# Changing an antibody against a thioredoxin family protein

The target is a thioredoxin family protein from Bacteroidota.

Target sequence: MGDKTEPLLLLDFQATWCEPCKWSEPVMEQVLRHFGDRIVLEKIDIDKFPERAREFHVLSVPTFVLLRDGKEIWRYRGFDSAPAMIRMMEPLLSV

Starting antibody Fv, numbered sequentially along each chain: VH: QVQLVQSGAELKKPGASVKLSCKASGYTFTDYGISWVKQATGQGLEWIGEIALYIDETYYNEKFKGRATLTADKSTSTAYMELRSLRSEDSAVYFCARSAVPGVPDIWGTGTTVTVSS VL: DIQMTQSPSSLSASVGDRVTITCKASDHIYEYLAWYQQKPGQAPRLLISGASTLHTGVPSRFSGSGTGKDYTLTISSLQPEDFATYYCQQNFKRPLTFGGGTKVEIK

Predicted structure:
Amino acid sequence: MGDKTEPLLLLDFQATWCEPCKWSEPVMEQVLRHFGDRIVLEKIDIDKFPERAREFHVLSVPTFVLLRDGKEIWRYRGFDSAPAMIRMMEPLLSV
Amino acid sequence: QVQLVQSGAELKKPGASVKLSCKASGYTFTDYGISWVKQATGQGLEWIGEIALYIDETYYNEKFKGRATLTADKSTSTAYMELRSLRSEDSAVYFCARSAVPGVPDIWGTGTTVTVSS
Amino acid sequence: DIQMTQSPSSLSASVGDRVTITCKASDHIYEYLAWYQQKPGQAPRLLISGASTLHTGVPSRFSGSGTGKDYTLTISSLQPEDFATYYCQQNFKRPLTFGGGTKVEIK
Repeated sequence: MGDKTEPLLLLDFQATWCEPCKWSEPVMEQVLRHFGDRIVLEKIDIDKFPERAREFHVLSVPTFVLLRDGKEIWRYRGFDSAPAMIRMMEPLLSV
Repeated sequence: QVQLVQSGAELKKPGASVKLSCKASGYTFTDYGISWVKQATGQGLEWIGEIALYIDETYYNEKFKGRATLTADKSTSTAYMELRSLRSEDSAVYFCARSAVPGVPDIWGTGTTVTVSS
Repeated sequence: DIQMTQSPSSLSASVGDRVTITCKASDHIYEYLAWYQQKPGQAPRLLISGASTLHTGVPSRFSGSGTGKDYTLTISSLQPEDFATYYCQQNFKRPLTFGGGTKVEIK
């Protein structure tokens, strides 16, 4: 089923001073568990890697950016409950 | 339909304890948190704490830590708040609310009035 | 703790008026701000989250804006049912904190 499908890359832009970023971790663990090997998460500290934050025009944290073959196909500023995040992302990963 | 049904009014004496209930229906109870919010008569809103059921964690406003205990029974979809060592300034309406993530009470119960009189 | 200061504490306005309520945080809250409406004897009702996102079922005459420490709730054309007390609330840092409220009275 779905052979040769590469996982999509989910960028998680965050900062050490960002409490909502910490609050999002258990929610995103549930999201990652739901999608399994269909996505890979990469956390990016905006203070340590400001060039990455500038490249993606990140204005707030957390910001999630979903990439397919290096191209942005979706982003979300902040986060929501795991059911809501999954509902938003499922159509993008079911193709 | 999402609904939070709270227990009935309580009349207590100083030094007693009270345990309030909040029964949830219409959604998956363990996917959200339950926040508890105090409102004294004619006063603003004060966050007591949250039980984050999706990770089994509990968070308290330091002002209430040591006196408040937040629990839940997942089998009955019911959250509880116990407040000990009651004082007259604890007289208030106490709301439970479903927390969208994080810390945004989006669906509120109707509140339980607690009266502490000497 | 992040303190939330609302102004004004009360106001009187006529039906049809544009009403603006402000909320100032003691520290940056990065648009992690919600607005609630509360009528006497009722629970609060969520109007806006994320500073500007209108909650489902809330009339479009309500809008929110702001960034940093300074946030605004606007009612573009006040209706009789908008007589209530309004609260801001930050969800950037625990403990979650509310503003002191703004009572809107119809003239």

All structures and binding effects described here may be plausible, but they are computed, not measured.

## Step 1

The first changes are light-chain p.Tyr32Phe + p.Gly50Tyr. Tyr32, in CDR-L1, rests against target Pro20 and hydrogen-bonds to the backbone of target Val61. Gly50, in CDR-L2, only grazes target Arg77.

The modelled interface improves greatly, and both changes are kept. Phe32 lies against target Cys18, Pro20 and Pro62. Tyr50 now supplies a hydrogen bond to the Val61 backbone, covers target Arg77 and Gly78, and bonds to Arg77 through its own backbone. Light-chain Ser52 also gains a hydrogen bond to Arg77. Probably one ring suits the nonpolar proline patch while the other fills space left by glycine, though their contributions cannot be separated.

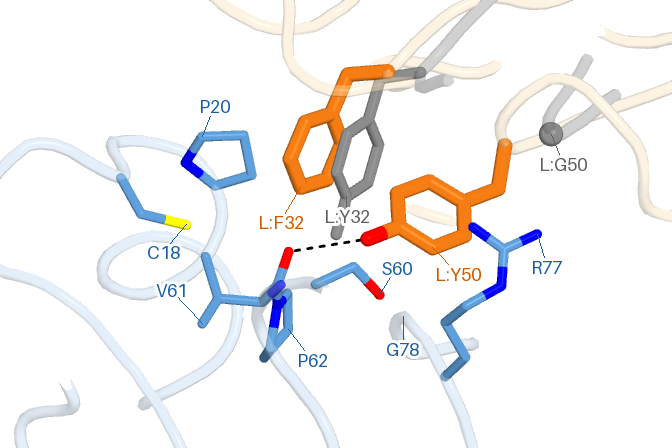
Light-chain p.Tyr32Phe + p.Gly50Tyr near target Cys18, Pro20, Val61, Pro62 and Arg77, with old side chains gray, new ones orange and target residues blue. Only one of the repeated predictions is pictured each time, with dashes for its possible hydrogen bonds; the text follows the consensus of the predictions, so the two can differ.

## Step 2

Next comes heavy-chain p.Ile55Phe + p.Ala100Ile. Ile55, in CDR-H2, contacts target Pro26, while Ala100, in CDR-H3, forms a backbone-to-backbone hydrogen bond with target Ser81.

This variant ranks far lower and is dropped. It has no reliably modelled position on the target. One possibility is that branched isoleucine crowds a spot where the two backbones approach closely.

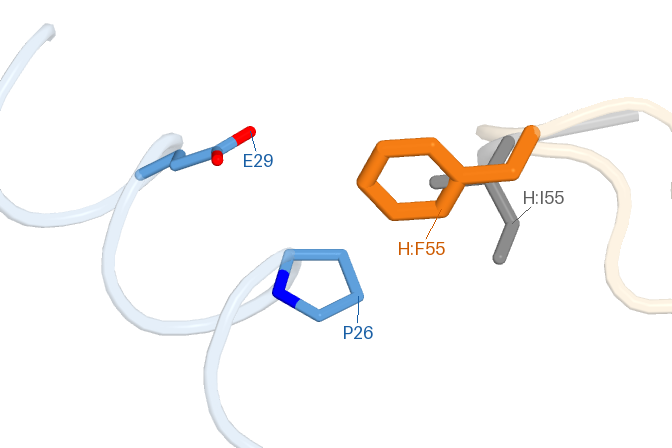
Heavy-chain p.Ile55Phe beside target Pro26 and Glu29.

## Step 3

This step combines light-chain p.Phe32Leu + p.Tyr50Ile + p.Asn91Asp. Phe32 covers target Cys18, Pro20 and Pro62, and Tyr50 engages target Val61, Arg77 and Gly78. Asn91, in CDR-L3, brushes target Pro20 and Trp23.

The calculation strongly disfavors the combination, which is discarded, and leaves its binding geometry uncertain. The aliphatic replacements may cover less surface than the flat rings, and aspartate may bring an unpaired charge near nonpolar residues.

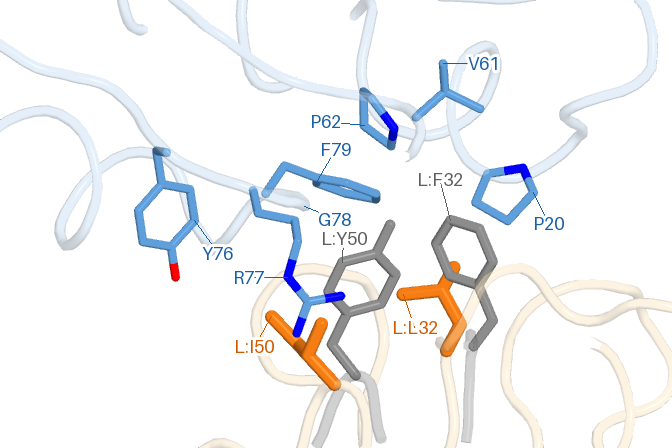
Light-chain p.Tyr50Ile + p.Phe32Leu, laid onto the earlier design's pose, near target Pro20, Val61, Pro62 and Arg77.

## Step 4

The changes are light-chain p.Tyr50Phe + p.Phe92Thr. Tyr50 hydrogen-bonds to the target Val61 backbone and engages target Arg77 and Gly78. Phe92, in CDR-L3, leans on target Pro20.

The variant ranks about level with the best design so far and is not adopted. Phe50 loses the Val61 bond but contacts target Ser60, Arg77 and Gly78 and keeps the backbone bond to Arg77. Thr92 only skims target Glu19, Pro20 and Trp23, and light-chain Lys93 loses its contact with Glu19. Neither the hydroxyl at 50 nor the ring at 92 appears essential here.

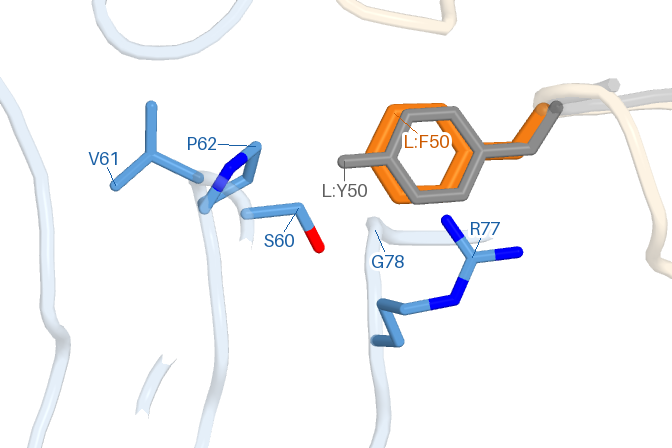
Light-chain p.Tyr50Phe among target Ser60, Val61, Pro62, Arg77 and Gly78.

## Step 5

Light-chain p.Glu31Asp + p.Leu96Val shortens two side chains. Glu31, in CDR-L1, forms a salt bridge with target Arg77, and Leu96, in CDR-L3, lightly touches target Trp23.

The pair is expected to enhance affinity and is carried forward. Asp31 keeps the salt bridge, Val96 has no persistent target contact, and light-chain Lys93 loses its contact with target Glu19. The contacts do not explain the gain, although a shorter acid might give up less flexibility on pairing with arginine.

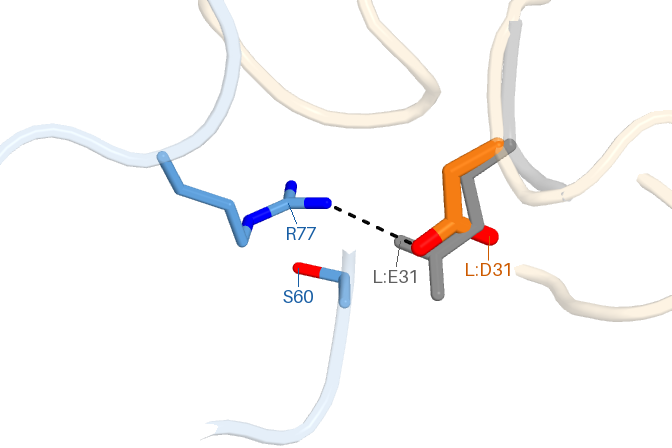
Light-chain p.Glu31Asp near target Ser60 and Arg77.

## Step 6

Heavy-chain p.Ala100Gly + light-chain p.His55Gln follows. Ala100 shares a backbone hydrogen bond with target Ser81, whereas His55, in CDR-L2, makes no lasting contact.

The modelled interface is essentially as good as before, and the pair is not kept. Gly100 merely grazes target Val27 and Ser81, and Gln55 likewise has no stable contact. The Ser81 bond therefore seems dispensable.

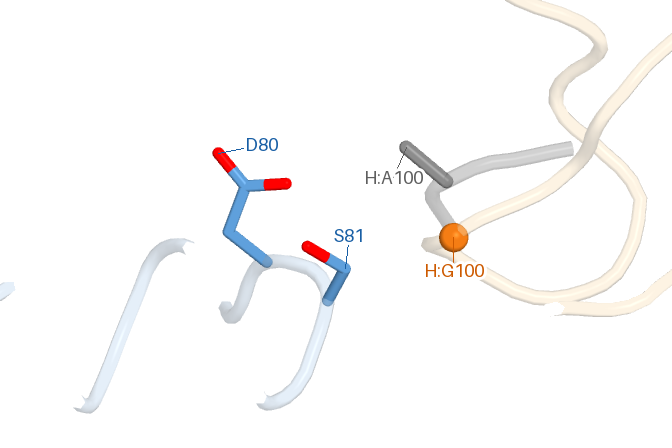
Heavy-chain p.Ala100Gly next to target Asp80 and Ser81.

## Step 7

This step applies heavy-chain p.Tyr32His + p.Pro102Leu with light-chain p.Ser52Lys. Tyr32, in CDR-H1, contacts target Ser81 and Pro83. Pro102, in CDR-H3, nestles against target Trp23 and Phe79, and Ser52 hydrogen-bonds to target Arg77.

The set is computed to be highly unfavorable and is abandoned. No dependable complex emerges. Lysine could repel Arg77, removing proline could loosen the loop, and histidine offers a smaller, more polar ring.

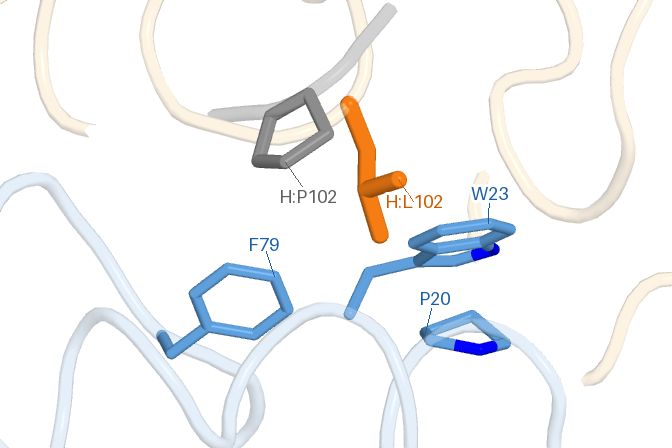
Heavy-chain p.Pro102Leu near target Pro20, Trp23 and Phe79.

## Step 8

Light-chain p.Phe92Val + p.Lys93Thr alters neighbors in CDR-L3. Phe92 rests on target Pro20, and Lys93 has only slight contact with target Trp23.

Ranking far lower, with no trustworthy placement on the target, this variant is set aside. Threonine was tolerated at 92 in step 4, so losing the ring is an incomplete explanation. Adjacent beta-branched residues may distort the loop.

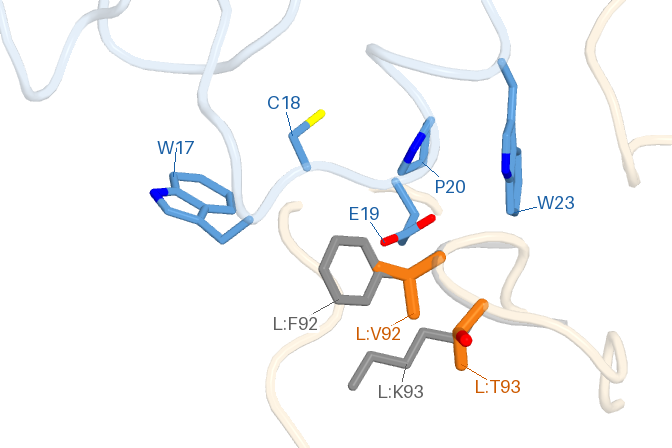
Light-chain p.Phe92Val + p.Lys93Thr, laid onto the earlier design's pose, near target Glu19, Pro20 and Trp23.

## Step 9

The next set is heavy-chain p.Val101Leu with light-chain p.Tyr30Arg + p.Tyr50Leu. Val101, in CDR-H3, contacts target Phe79 and Asp80. Tyr30, in CDR-L1, lies against target Trp17, and Tyr50 engages target Val61, Arg77 and Gly78.

These changes are expected to reduce affinity sharply and are not retained. Leu101 and Arg30 keep their predecessors' partners. Leu50 holds on to Arg77 and Gly78 but lacks the Val61 bond, and light-chain Phe32 loses contact with target Cys18. Since phenylalanine managed without that bond, the loss of aromatic surface at 50 or 30 is a likelier cause.

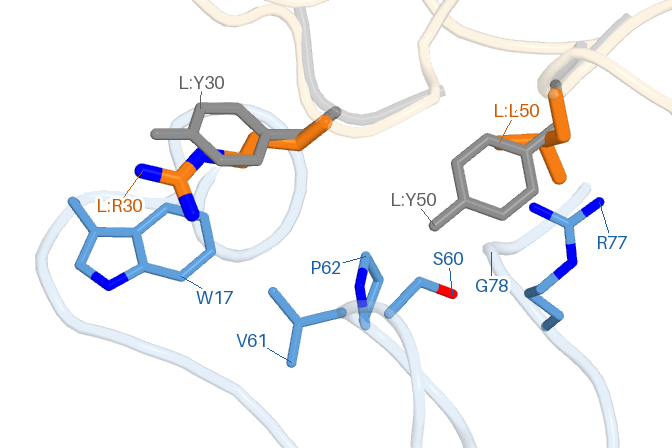
Light-chain p.Tyr50Leu + p.Tyr30Arg with target Trp17, Val61, Arg77 and Gly78.

## Step 10

Light-chain p.Phe92Leu + p.Arg94Asn returns to CDR-L3, where Phe92 meets target Pro20 and Arg94 lies along target Trp23.

The pair is heavily disfavored by the calculation and goes no further. Its orientation on the target is unresolved. Arginine's long chain and flat, charged tip suit a tryptophan ring, and asparagine may be too short to substitute, though Leu92 could also contribute.

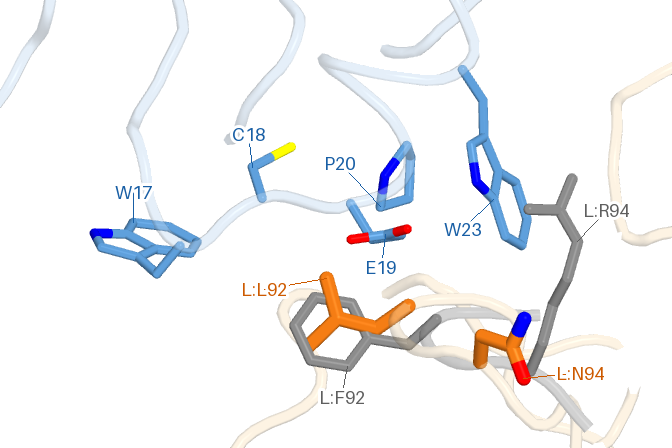
Light-chain p.Phe92Leu + p.Arg94Asn near target Trp17, Pro20 and Trp23.

## Step 11

Heavy-chain p.Ile55Tyr + p.Ala100Gly is joined by light-chain p.Tyr50Phe. Ile55 touches target Pro26, Ala100 bonds to the target Ser81 backbone, and Tyr50 engages target Val61, Arg77 and Gly78.

This variant ranks higher and becomes the best design so far. Tyr55 keeps the Pro26 contact, and Gly100 brushes target Val27 and Ser81. Phe50 lies against target Ser60, Arg77 and Gly78 without the former hydrogen bonds. Aromatic rings stack well on proline, so Tyr55 may help. The other changes each appeared in a neutral pair, but none is tested alone, and the gain belongs to the set.

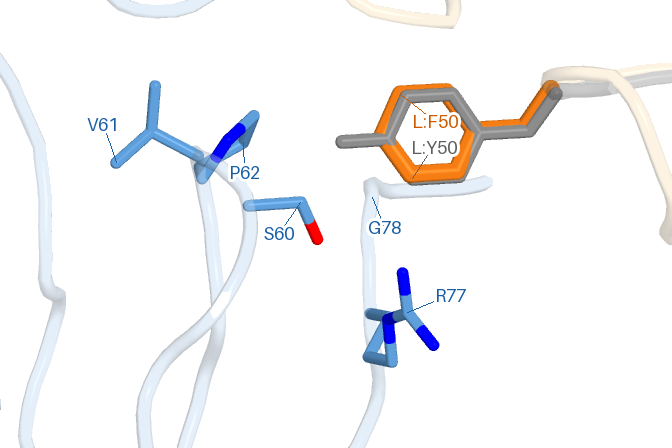
Light-chain p.Tyr50Phe alongside target Ser60, Val61, Arg77 and Gly78.

## Step 12

Heavy-chain p.Gly100Glu + p.Pro102Ala changes CDR-H3. Gly100 sits lightly against target Val27 and Ser81, while Pro102 contacts target Trp23 and Phe79.

The modelled interface deteriorates severely, leaving no well-defined complex, and the pair is dropped. Glutamate may be too bulky here or be repelled by target Asp80. Alanine offers less nonpolar surface and less loop rigidity than proline.

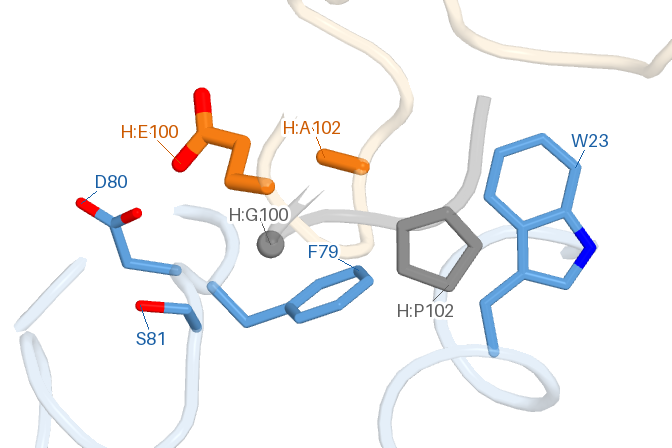
Heavy-chain p.Pro102Ala + p.Gly100Glu near target Trp23, Phe79, Asp80 and Ser81.

## Step 13

Here the changes are heavy-chain p.Asp31Ser + light-chain p.Phe32Leu. Asp31, in CDR-H1, touches target Pro83, and Phe32 spans target Cys18, Pro20 and Pro62.

A large loss of affinity is predicted, so neither is kept. The antibody cannot be placed with confidence. Leu32 also featured in step 3, which suggests that this patch prefers a ring, although Ser31 may share responsibility.

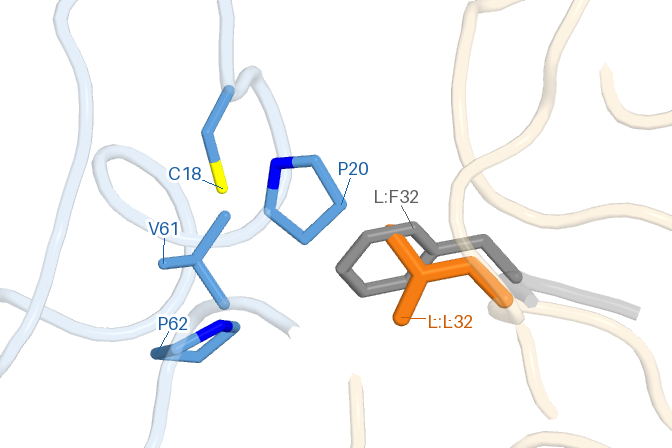
Light-chain p.Phe32Leu facing target Cys18, Pro20, Val61 and Pro62.

## Step 14

Heavy-chain p.Pro102Tyr + light-chain p.Phe92Leu replaces the proline against target Trp23 and Phe79 and the ring against target Pro20.

The result ranks far below the best design so far and is discarded, with its contacts uncertain. Alanine, leucine and tyrosine at 102 all accompany steep declines, hinting that proline's shape matters more than size. Each, however, comes with other changes.

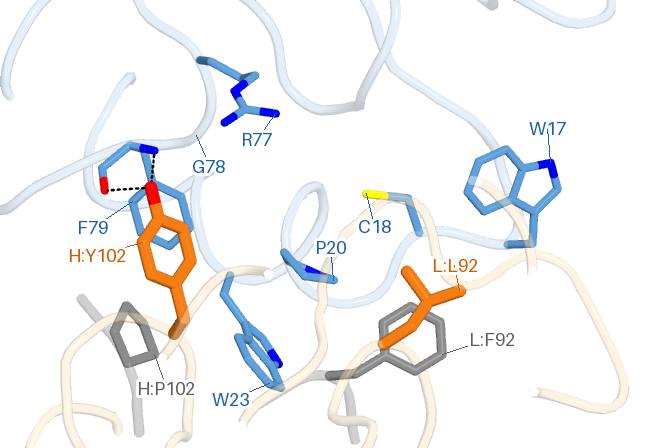
Light-chain p.Phe92Leu + heavy-chain p.Pro102Tyr near target Pro20, Trp23 and Phe79.

## Step 15

This step pairs heavy-chain p.Gly100Thr + light-chain p.Phe92Pro. Gly100 skims target Val27 and Ser81, and Phe92 contacts target Pro20.

The calculation strongly disfavors the pair and finds no convincing arrangement, so it is left behind. Threonine, like isoleucine and glutamate, may need more room than position 100 offers. Proline could also force CDR-L3 into a different shape.

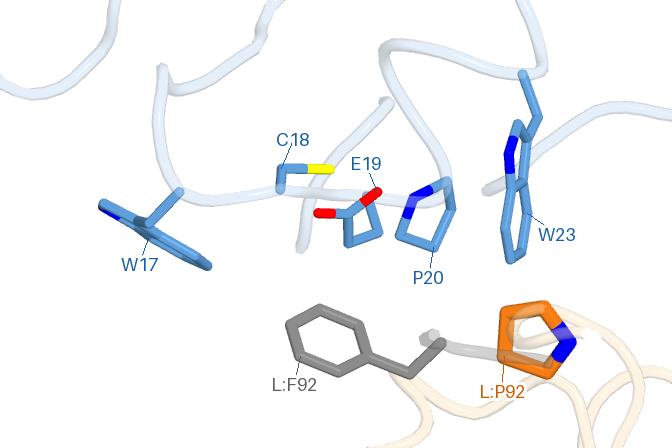
Light-chain p.Phe92Pro beside target Trp17, Glu19, Pro20 and Trp23.

## Step 16

The changes are heavy-chain p.Tyr32Lys + light-chain p.Arg94Phe. Tyr32 covers target Ser81 and Pro83, and Arg94 rests against target Trp23.

Computed to be very unfavorable, the variant is not pursued. Its docking is too uncertain to show contacts. Flexible, charged lysine may replace a ring poorly against proline, and phenylalanine cannot reproduce arginine's cationic attraction to tryptophan.

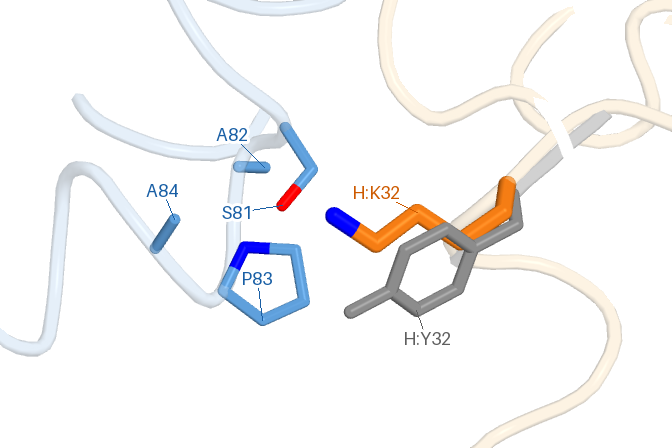
Heavy-chain p.Tyr32Lys, laid onto the earlier design's pose, near target Ser81, Ala82, Pro83 and Ala84.

## Step 17

Heavy-chain p.Tyr54Thr + light-chain p.Phe92His replaces two aromatic residues. Tyr54, in CDR-H2, lies across target Pro26, Val27 and Gln30, while Phe92 leans on target Pro20.

The variant ranks lower and is not adopted. Thr54 only just reaches Gln30, and His92 makes glancing contacts with target Trp17, Glu19, Pro20 and Trp23. Heavy-chain Asp31 and Tyr32 gain hydrogen bonds to target Gln30 and Ser81, respectively. These apparently fail to offset the lost packing, probably including Tyr54's broad coverage of the target helix.

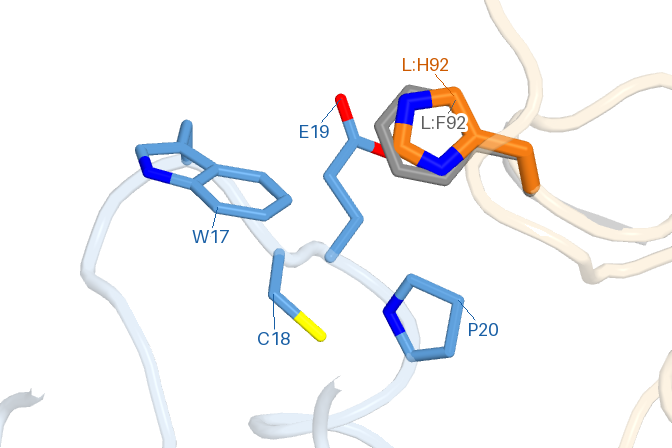
Light-chain p.Phe92His near target Trp17, Cys18, Glu19 and Pro20.

## The resulting design

The best design comes from step 11. It carries heavy-chain p.Ile55Tyr + p.Ala100Gly and light-chain p.Glu31Asp + p.Tyr32Phe + p.Gly50Phe + p.Leu96Val. It ranks far higher than the start, and its interface is predicted with confidence.

Final sequence: VH: QVQLVQSGAELKKPGASVKLSCKASGYTFTDYGISWVKQATGQGLEWIGEIALYYDETYYNEKFKGRATLTADKSTSTAYMELRSLRSEDSAVYFCARSGVPGVPDIWGTGTTVTVSS VL: DIQMTQSPSSLSASVGDRVTITCKASDHIYDFLAWYQQKPGQAPRLLISFASTLHTGVPSRFSGSGTGKDYTLTISSLQPEDFATYYCQQNFKRPVTFGGGTKVEIK

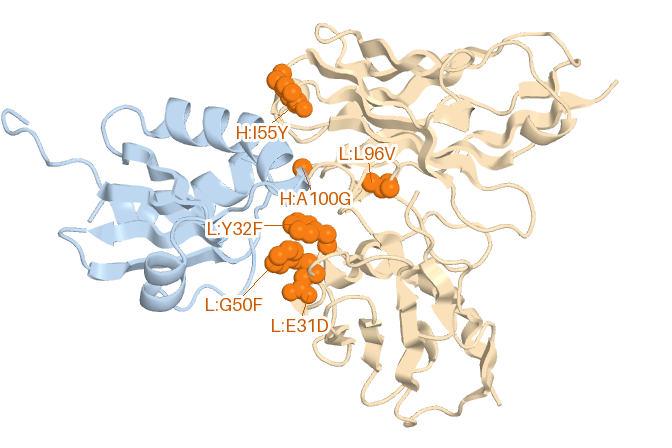
The whole final complex, with the target pale blue, the antibody pale orange and side chains that differ from the start as orange spheres.

## What this target wants from a binder

The predictions favor aromatic rings spread across a proline-rich surface. Light-chain Phe32 covers target Cys18, Pro20 and Pro62, while either phenylalanine or tyrosine at light-chain 50 suits target Arg77 and Gly78. Light-chain Tyr30 meets target Trp17. Heavy-chain Tyr54 and Tyr55 cover the helix around target Pro26, and heavy-chain Asp31 and Tyr32 meet target Pro83.

Around target Trp23, Phe79 and Asp80, the models favor retaining heavy-chain Val101 and Pro102 and light-chain Arg94, with only glycine or alanine at heavy-chain 100. Phenylalanine against target Pro20 is the best-supported choice at light-chain 92, though threonine is tolerated in one pairing. Aspartate at light-chain 31 belongs to a favorable pair, but its salt bridge to target Arg77 is not among the final contacts.

The calculations argue against aliphatic residues at light-chain 32 or 50, bulk at heavy-chain 100, replacing heavy-chain Pro102 or light-chain Arg94, and trading broad packing for hydrogen bonds. Because every step combines changes, these preferences for individual positions remain inferences.